The starting design was a nanobody modelled against a bacterial four helix bundle protein, lying across the target's N-terminal loop and nearby helices.

Target sequence: MLEVVEDRKALSFEDLEVWQKSFAASIVVHKQSLLFPKMEQYALADQIRRASKSICANIAEGFVKQRMSRAEFKRFLSMALGSANEMLVWLKYCLELKYIDDDLCQSLASEYSSICKMLNVLHTKA

Starting nanobody: EVQLVESGGGLVQAGGSLRLSCVASGIFRKNSLYAWYRQPPGNERDWVATIGAGRTDYADSVKGRFTVSRDNAKNTLYLQMNSLEPEDTATYYCWDINKSIWGQGTLVTVSS

Folding the sequences together gives this model.
């Protein structure tokens, strides 16, 4: 009747769909940013690497804290949401400056819009 | 759209046991995260337990007395509550964390 959960993989935040999505997107962003002009490597490229990874880190920290404080969970989700919205802005710059093509921009913008929506639902309903 | 419905609450004597059920109207995803929370009368919702892929965690106040489990074939999450104390009196809610969907709750009253 009852099934025991078998998978003993380590970190509980990795079971969050929004974290998985954010992590996958951040890897794409990281790899693409390495192709940006040298001058951008500690400017726009650095900004998008930091913003994309901050989403993942804040989700993970918020998840750990939800056991003790739902308010703290929401606070970290809000910070993650801020970084996700920041990515939408930076993607517009990347497209206009021709650092990424239109197809990649549409794909990443769709992913970060979905991440924003998921974070907002979690924030609002936690 | 997924809905969660808790059942199994009721009145029980201190030292007794209850098993709560949380039935999902949609499909349980094998590695999805579910939690039990409880809201004592006049208080905030407190975390009770979380079940995820290969992990379960419990609040210190229930550890050793409560066990969370799931039956994916029946789309059902369970909370087995043993050695119940009056302080366990609360409305118990299940929460699908990924979808952020709460059930409507089931009342547990533990009498002295």
């Amino acid at each position: 009747m009852l099934e025991v959960v078998e998978d003993r993989k380590a970190l509980s935040f990795e079971d969050l769909e929004v974290w998985q999505k954010s992590f996958a997107a951040s890897i794409v962003v990281h790899k693409q940013s390495l192709l940006f002009p040298k001058m951008e490597q500690y400017a726009l490229a650095d900004q998008i690497r930091r913003a994309s990874k901050s989403i993942c880190a804040n989700i993970a920290e918020g998840f750990v804290k939800q056991r003790m404080s739902r308010a703290e969970f929401k606070r970290f989700l809000s910070m993650a949401l801020g970084s996700a919205n920041e990515m939408l802005v930076w993607l517009k710059y990347c497209l206009e400056l021709k650092y990424i093509d239109d197809d990649l921009c549409q794909s990443l913008a769709s992913e970060y819009s979905s991440i924003c929506k998921m974070l907002n639902v979690l924030h609002t309903k936690a | 759209e997924v809905q969660l419905v808790e059942s199994g609450g009721g009145l029980v004597q201190a030292g007794g046991s209850l098993r709560l059920s949380c039935v999902a109207s949609g499909i349980f995803r094998k590695n999805s995260l579910y939690a039990w929370y409880r809201q004592p009368p006049g208080n905030e919702r407190d975390w009770v337990a979380t079940i995820g892929a290969g992990r379960t965690d419990y609040a210190d106040s229930v550890k050793g007395r409560f066990t969370v489990s799931r039956d994916n074939a029946k789309n059902t999450l369970y909370l087995q509550m043993n050695s119940l104390e009056p302080e366990d009196t609360a409305t118990y809610y299940c929460w699908d964390i990924n979808k952020s969907i709460w059930g409507q709750g089931t009342l547990v009253t533990v009498s002295s």

All structures described here, and all gains, losses and ties, were computed rather than measured. Residues are numbered sequentially along each chain, not by an antibody scheme.

In the binder's CDR1, Arg29 formed a salt bridge with target Glu17, and Leu33 rested on target Asp15, Leu16 and Phe63. CDR2 lay near the N-terminal loop, while CDR3 reached from target Asp15 to the C-terminus. Framework residues Tyr37 and Trp47 met target Gln66, Arg67 and Arg70. Every change below was made in the binder and compared with the reference, the best design up to that point.

## Variant 1: Thr56Ala

Thr56, in CDR2, had no lasting contact with the target. Introduced into the binder, Thr56Ala gave a predicted affinity that was conserved. The alanine grazed target Glu6 and Asp7, and binder Tyr37 lost a hydrogen bond to target Gln66. The threonine apparently contributed little in this setting.

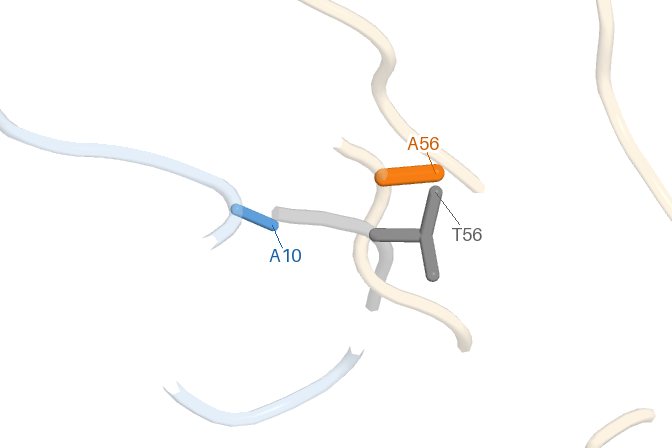
Thr56Ala near target Ala10, with the old side chain in gray, the new one in orange and target residues in blue. Here and below, any dashes link polar atoms that lie close in one sampled model; the discussion ignores those that don't recur across predictions.

## Variant 2: Asn98Tyr

Asn98, in CDR3, hydrogen-bonded to the backbone of target Asp15 and Glu17 and lay against Leu16 and Glu17. Asn98Tyr was predicted to be a heavy loser for binding, and the variant could not be placed reliably on the target. A bulky ring probably cannot reproduce the close backbone bonding of a short amide.

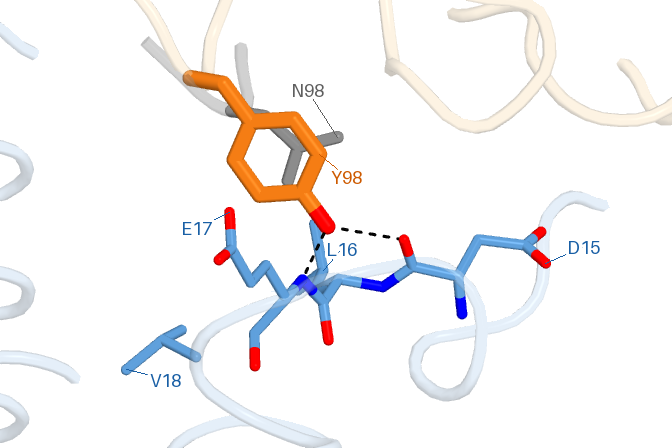
Asn98Tyr with target Asp15, Leu16, Glu17 and Val18.

## Variant 3: Ser100Asn

Ser100, in CDR3, sat against target Leu122 and Lys125. Ser100Asn was a large loss for computed binding. No trustworthy complex emerged, but a larger polar group may fit poorly against this largely aliphatic surface.

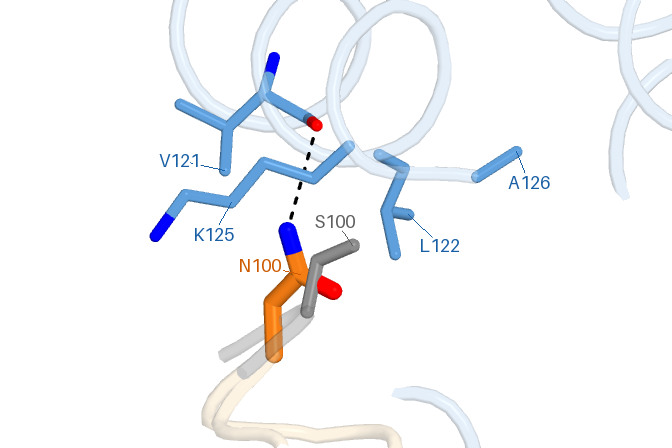
Ser100Asn with target Val121, Leu122, Lys125 and Ala126.

## Variant 4: Asp57Gly

Asp57, in CDR2, formed a salt bridge with target Arg67. With Asp57Gly, the predicted affinity improved, and this variant became the reference. Glycine only brushed target Leu11, but binder Trp47 now packed against that leucine. Binder Arg55 reached target Ser12, although it also approached the like-charged Lys9. Removing the side chain may have let the target's loop settle closer, outweighing the lost salt bridge.

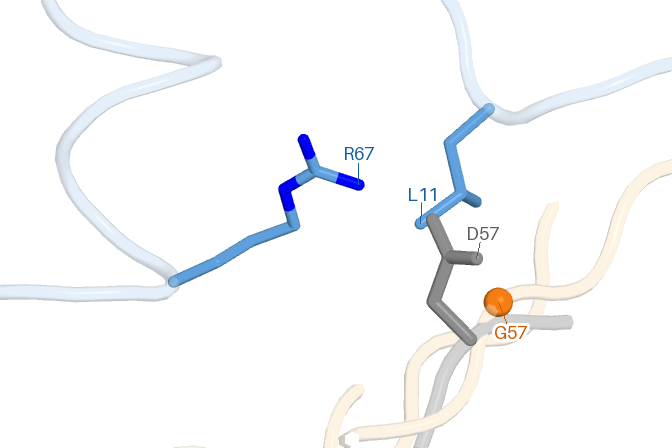
Asp57Gly with target Leu11 and Arg67.

## Variant 5: Leu33Val + Asn98Ser

Leu33 contacted target Asp15, Leu16 and Phe63, while Asn98 bonded to the adjoining target backbone. The pair was a heavy loser for predicted binding, leaving the binder's position uncertain. Both side chains became shorter and may have fallen out of reach, though their effects could not be separated.

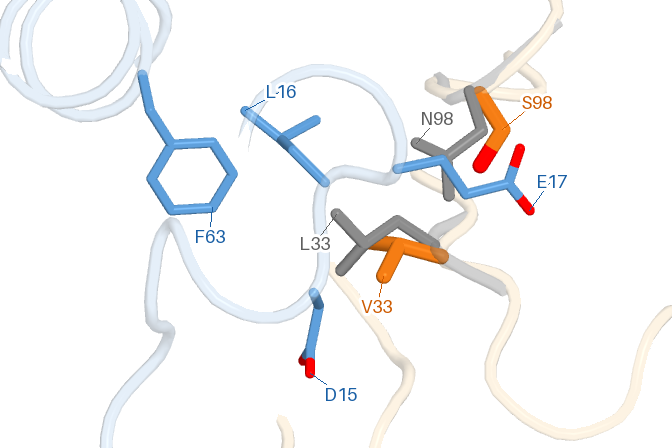
Leu33Val + Asn98Ser, laid onto the earlier design's pose, with target Asp15, Leu16, Glu17 and Phe63.

## Variant 6: Thr56Ala

In the Gly57 reference, Thr56 rested on target Val5. Here Thr56Ala was a loss for modelled binding. Alanine still met Val5, but binder Trp47 left target Leu11, and binder Asn98 lost its bond to the target Asp15 backbone. The threonine may have helped position the surrounding interface.

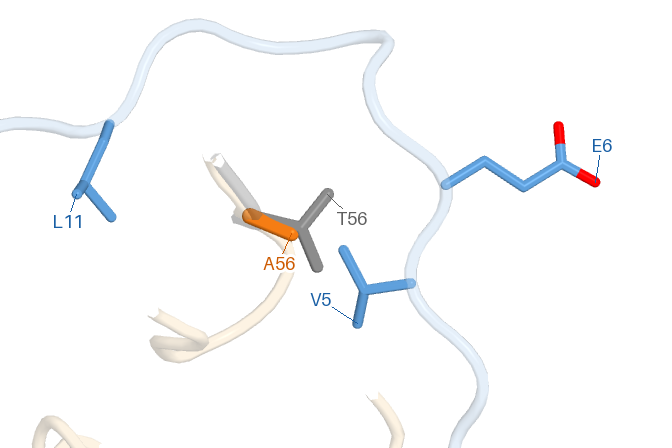
Thr56Ala with target Val5, Glu6 and Leu11.

## Variant 7: Ala53Val

Ala53, in CDR2, made only glancing contact with target Asp15. Ala53Val raised the predicted affinity and was carried forward with Gly57. The backbone of Val53 hydrogen-bonded to Asp15, suggesting that the branched side chain favored a suitable loop shape. Binder Arg19, Ser69 and Tyr78 engaged target Glu3, while binder Thr56 and Tyr78 released target Val5 and Leu2, respectively.

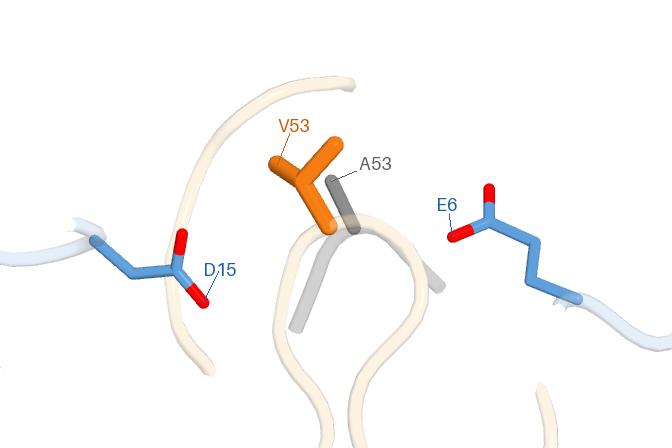
Ala53Val with target Glu6 and Asp15.

## Variant 8: Arg29Lys + Leu33Phe

Arg29 paired with target Glu17, and Leu33 lay on target Asp15, Leu16 and Phe63. Together, the changes were predicted to lose badly for binding, and no dependable binding mode was found. Since lysine preserves the charge, crowding by the phenylalanine was the likelier cause, although this variant could not establish that.

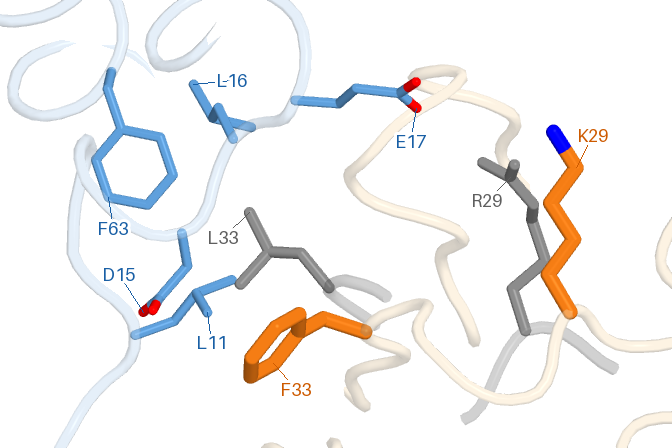
Arg29Lys + Leu33Phe with target Leu11, Asp15, Leu16, Glu17 and Phe63.

## Variant 9: Thr56Ala

In the Val53 reference, Thr56 shared a main-chain hydrogen bond with target Lys9. Thr56Ala was again a computed loss for binding. Alanine lay against target Val5 instead, and target Glu3 switched its salt bridge from binder Arg19 to binder Arg70. Binder Val53 and Arg55 lost their links to target Asp15 and Glu14, respectively. The target's loop seems to have shifted into a less favorable arrangement.

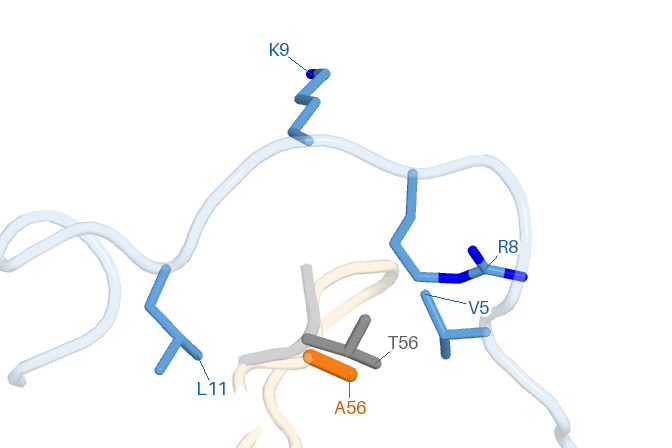
Thr56Ala with target Val5, Arg8, Lys9 and Leu11.

## Variant 10: Ser100Ala

Ser100 still lay against target Leu122 and Lys125. Ser100Ala left the predicted affinity about the same and was not adopted. Alanine kept those contacts and added target Val121. Binder Trp95 gained target Lys125 but lost Phe73, and the bond from Val53 to target Asp15 disappeared. Small size appeared to matter more here than the hydroxyl.

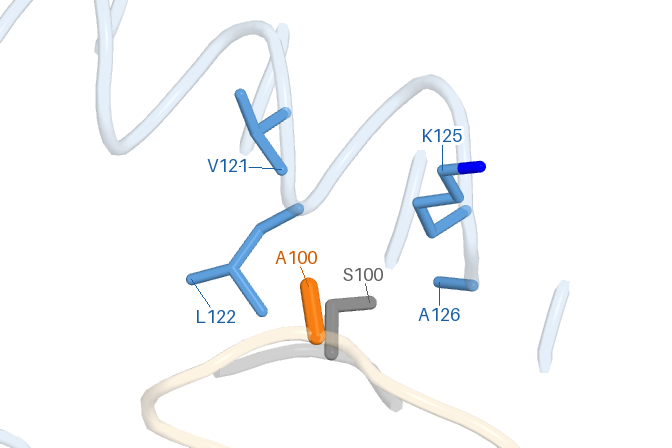
Ser100Ala with target Val121, Leu122, Lys125 and Ala126.

## Variant 11: Ile97Phe + Ser100Ala

Ile97, in CDR3, only skimmed target Leu16, Gln66 and Leu122, while Ser100 met Leu122 and Lys125. The combination was a predicted winner for binding and became the reference. Phe97 nestled against target Leu16, Phe63, Gln66 and Phe73, and Ala100 again reached Val121. Binder Trp95 exchanged target Phe73 for Leu122 and Lys125, and binder Ser69 lost its bond to target Glu3. Because Ser100Ala alone had been neutral, the gain probably came from the ring filling a largely hydrophobic space that isoleucine had left open.

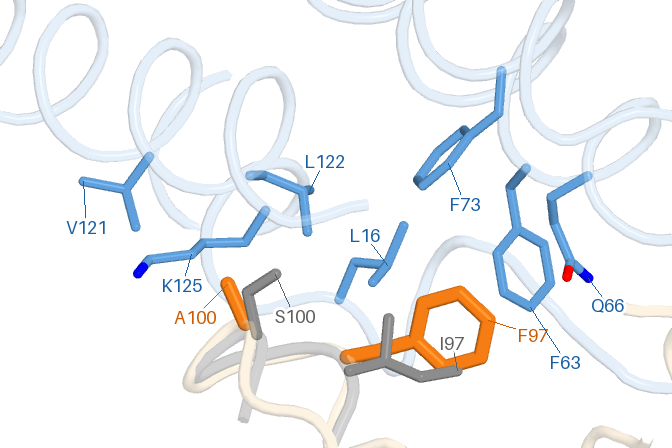
Ile97Phe + Ser100Ala with target Leu16, Phe63, Gln66, Phe73, Val121, Leu122 and Lys125.

## Variant 12: Gly57Val

Gly57 was in faint contact with target Leu11. Gly57Val was a loss for predicted binding. Valine itself packed against target Leu11 and Arg67, but binder Trp47 lost Leu11, and binder Arg55 lost target Ser12 and its bond to the Ala10 backbone. As with aspartate, a side chain here seemed to obstruct better contacts by other residues.

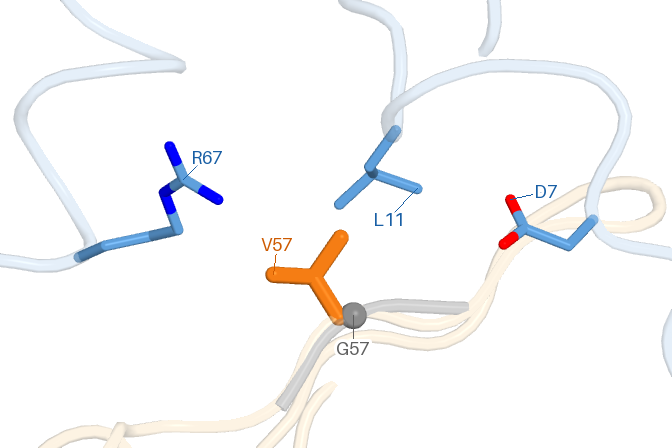
Gly57Val with target Asp7, Leu11 and Arg67.

## Variant 13: Leu33Val + Thr56Ala

Leu33 retained its contacts with target Asp15, Leu16 and Phe63, while Thr56 brushed the target's loop between Val5 and Leu11. Introduced together, the changes compromised the predicted affinity. Valine kept the leucine's partners and alanine still grazed the loop, but binder Arg55 and Asn98 lost bonds to the backbone of target Ala10 and Asp15, respectively. Either truncation could have loosened the fit.

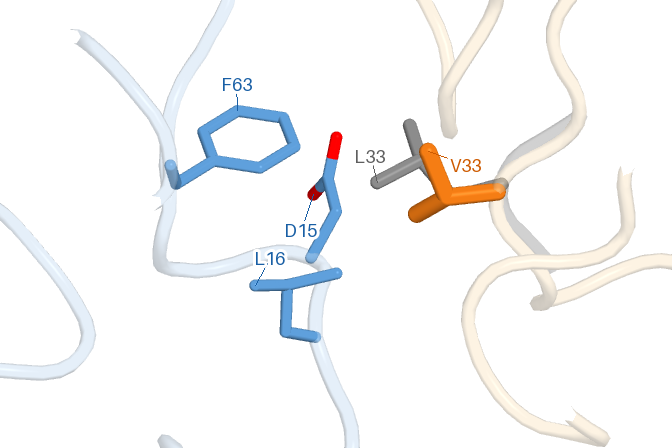
Leu33Val with target Asp15, Leu16 and Phe63.

## Variant 14: Arg29Ile

Arg29 still formed its salt bridge with target Glu17. Arg29Ile was predicted to be neutral for binding, and the reference stood. Isoleucine made no persistent contact, so the bridge seemed dispensable, as ion pairs exposed to water often are.

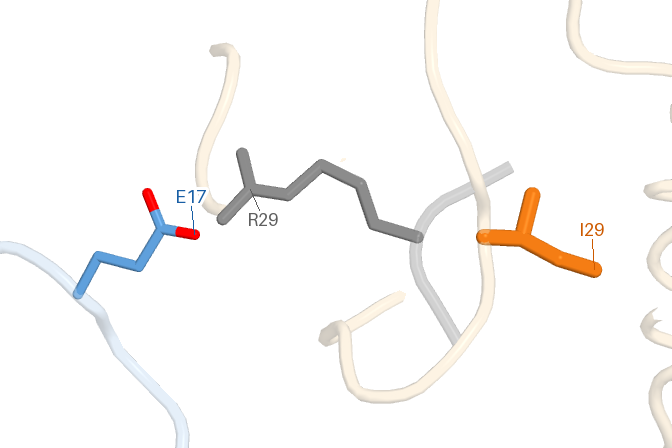
Arg29Ile with target Glu17.

## Variant 15: Arg29Ile + Thr56Ala

Arg29 paired with target Glu17, and Thr56 lightly touched the N-terminal loop. The double change was binding-neutral in the model and was not retained. Ile29 stayed clear of the target, and Ala56 skimmed target Lys9 and Leu11. Binder Arg70 gained packing with target Glu3, and binder Asn72 a main-chain bond to target Met1, perhaps offsetting any cost of losing the threonine.

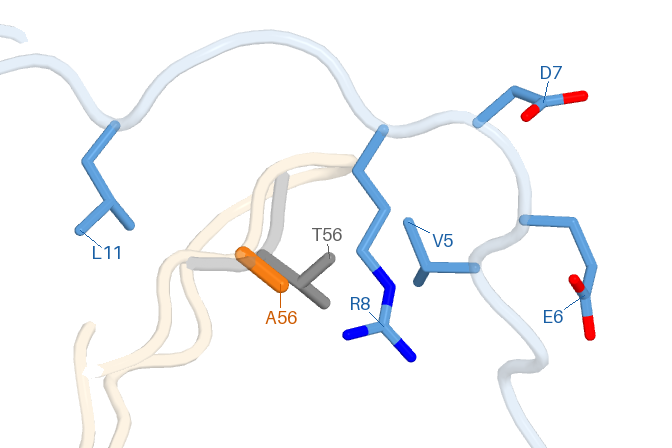
Thr56Ala with target Val5, Glu6, Asp7, Arg8 and Leu11.

## Variant 16: Lys30Glu

Lys30, in CDR1, had no regular partner on the target. Lys30Glu conserved the predicted affinity, leaving the reference unchanged. Glutamate found no partner either, so the charge reversal presumably lay too far from the interface to matter.

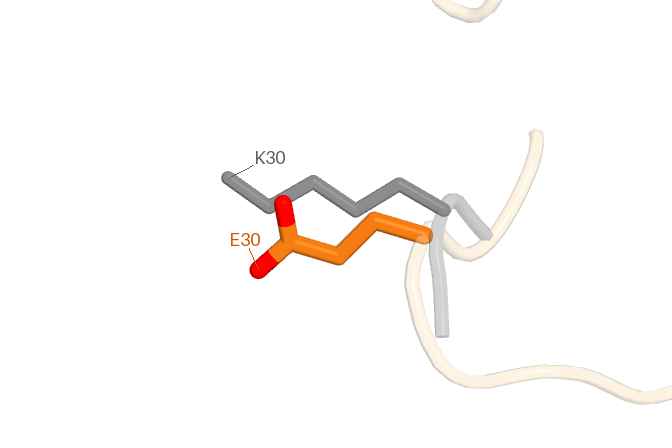
Lys30Glu, with no target residue close enough to be drawn.

## Variant 17: Asn98Gly

Asn98 bonded to the backbone of target Asp15 and Glu17 and rested against Glu17. Asn98Gly was a heavy loser for computed binding. Glycine held no stable contact, binder Val53 lost its bond to target Asp15, and binder Phe97 left target Phe63, although binder Arg55 gained packing with Asp15. With both larger and smaller replacements faring poorly, the asparagine's amide probably anchored this region.

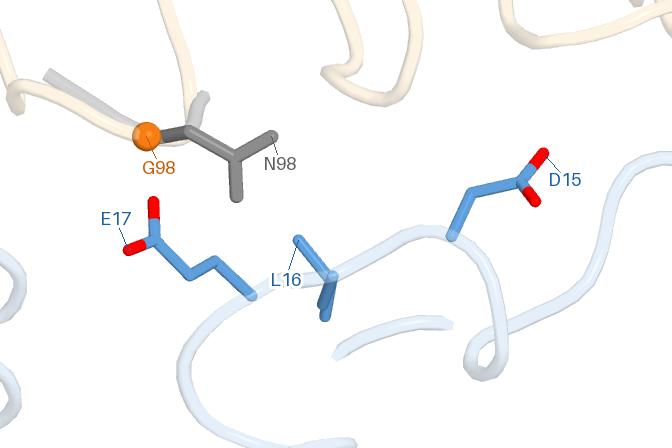
Asn98Gly with target Asp15, Leu16 and Glu17.

## Variant 18: Leu33Phe

Leu33 sat against target Asp15, Leu16 and Phe63. Leu33Phe on its own was a large predicted loss for binding. Phenylalanine touched the same residues, so the contacts do not explain the result. The rigid ring may have been too large for the site, which would also account for variant 8.

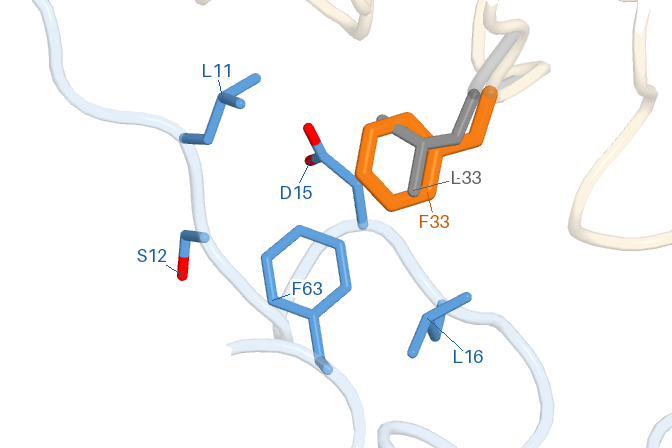
Leu33Phe with target Leu11, Ser12, Asp15, Leu16 and Phe63.

## The resulting design and the target's preferences

The best design was variant 11, carrying Ala53Val + Asp57Gly + Ile97Phe + Ser100Ala. Its interface was modelled with confidence, and it was predicted to bind far better than the starting nanobody.

Final sequence: EVQLVESGGGLVQAGGSLRLSCVASGIFRKNSLYAWYRQPPGNERDWVATIGVGRTGYADSVKGRFTVSRDNAKNTLYLQMNSLEPEDTATYYCWDFNKAIWGQGTLVTVSS

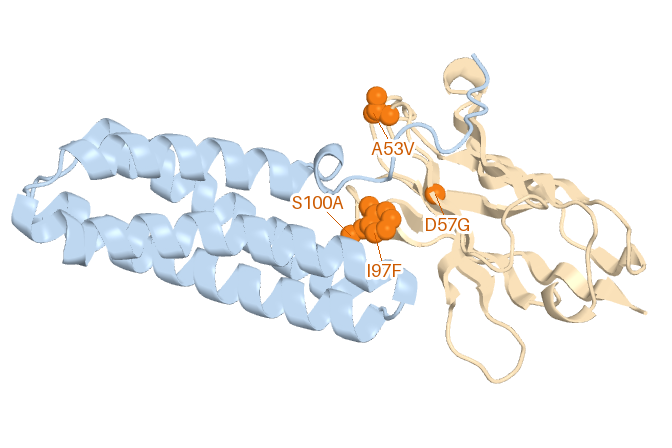
The whole final complex, with the target in pale blue, the binder in pale orange and side chains that differ from the start as orange spheres.

The predictions favored an interface centered on target Asp15, Leu16, Glu17 and Phe63. There the binder did best with asparagine at position 98 to bond to the target backbone, leucine at 33, and phenylalanine at 97 to extend hydrophobic packing to target Phe73. Against target Leu122 and Lys125, binder position 100 called for a small residue, either serine or alanine.

In CDR2, the predictions favored valine at 53 and glycine at 57, which appeared to leave room for binder Trp47 and Arg55 to engage the target's loop around Leu11. Threonine was the safer choice at 56, since alanine was neutral or harmful depending on context. Binder positions 29 and 30 tolerated loss and reversal of charge, respectively. The choices to avoid, on these predictions, were replacing Asn98, putting phenylalanine at 33 or asparagine at 100, and filling position 57, even with a side chain that made a salt bridge.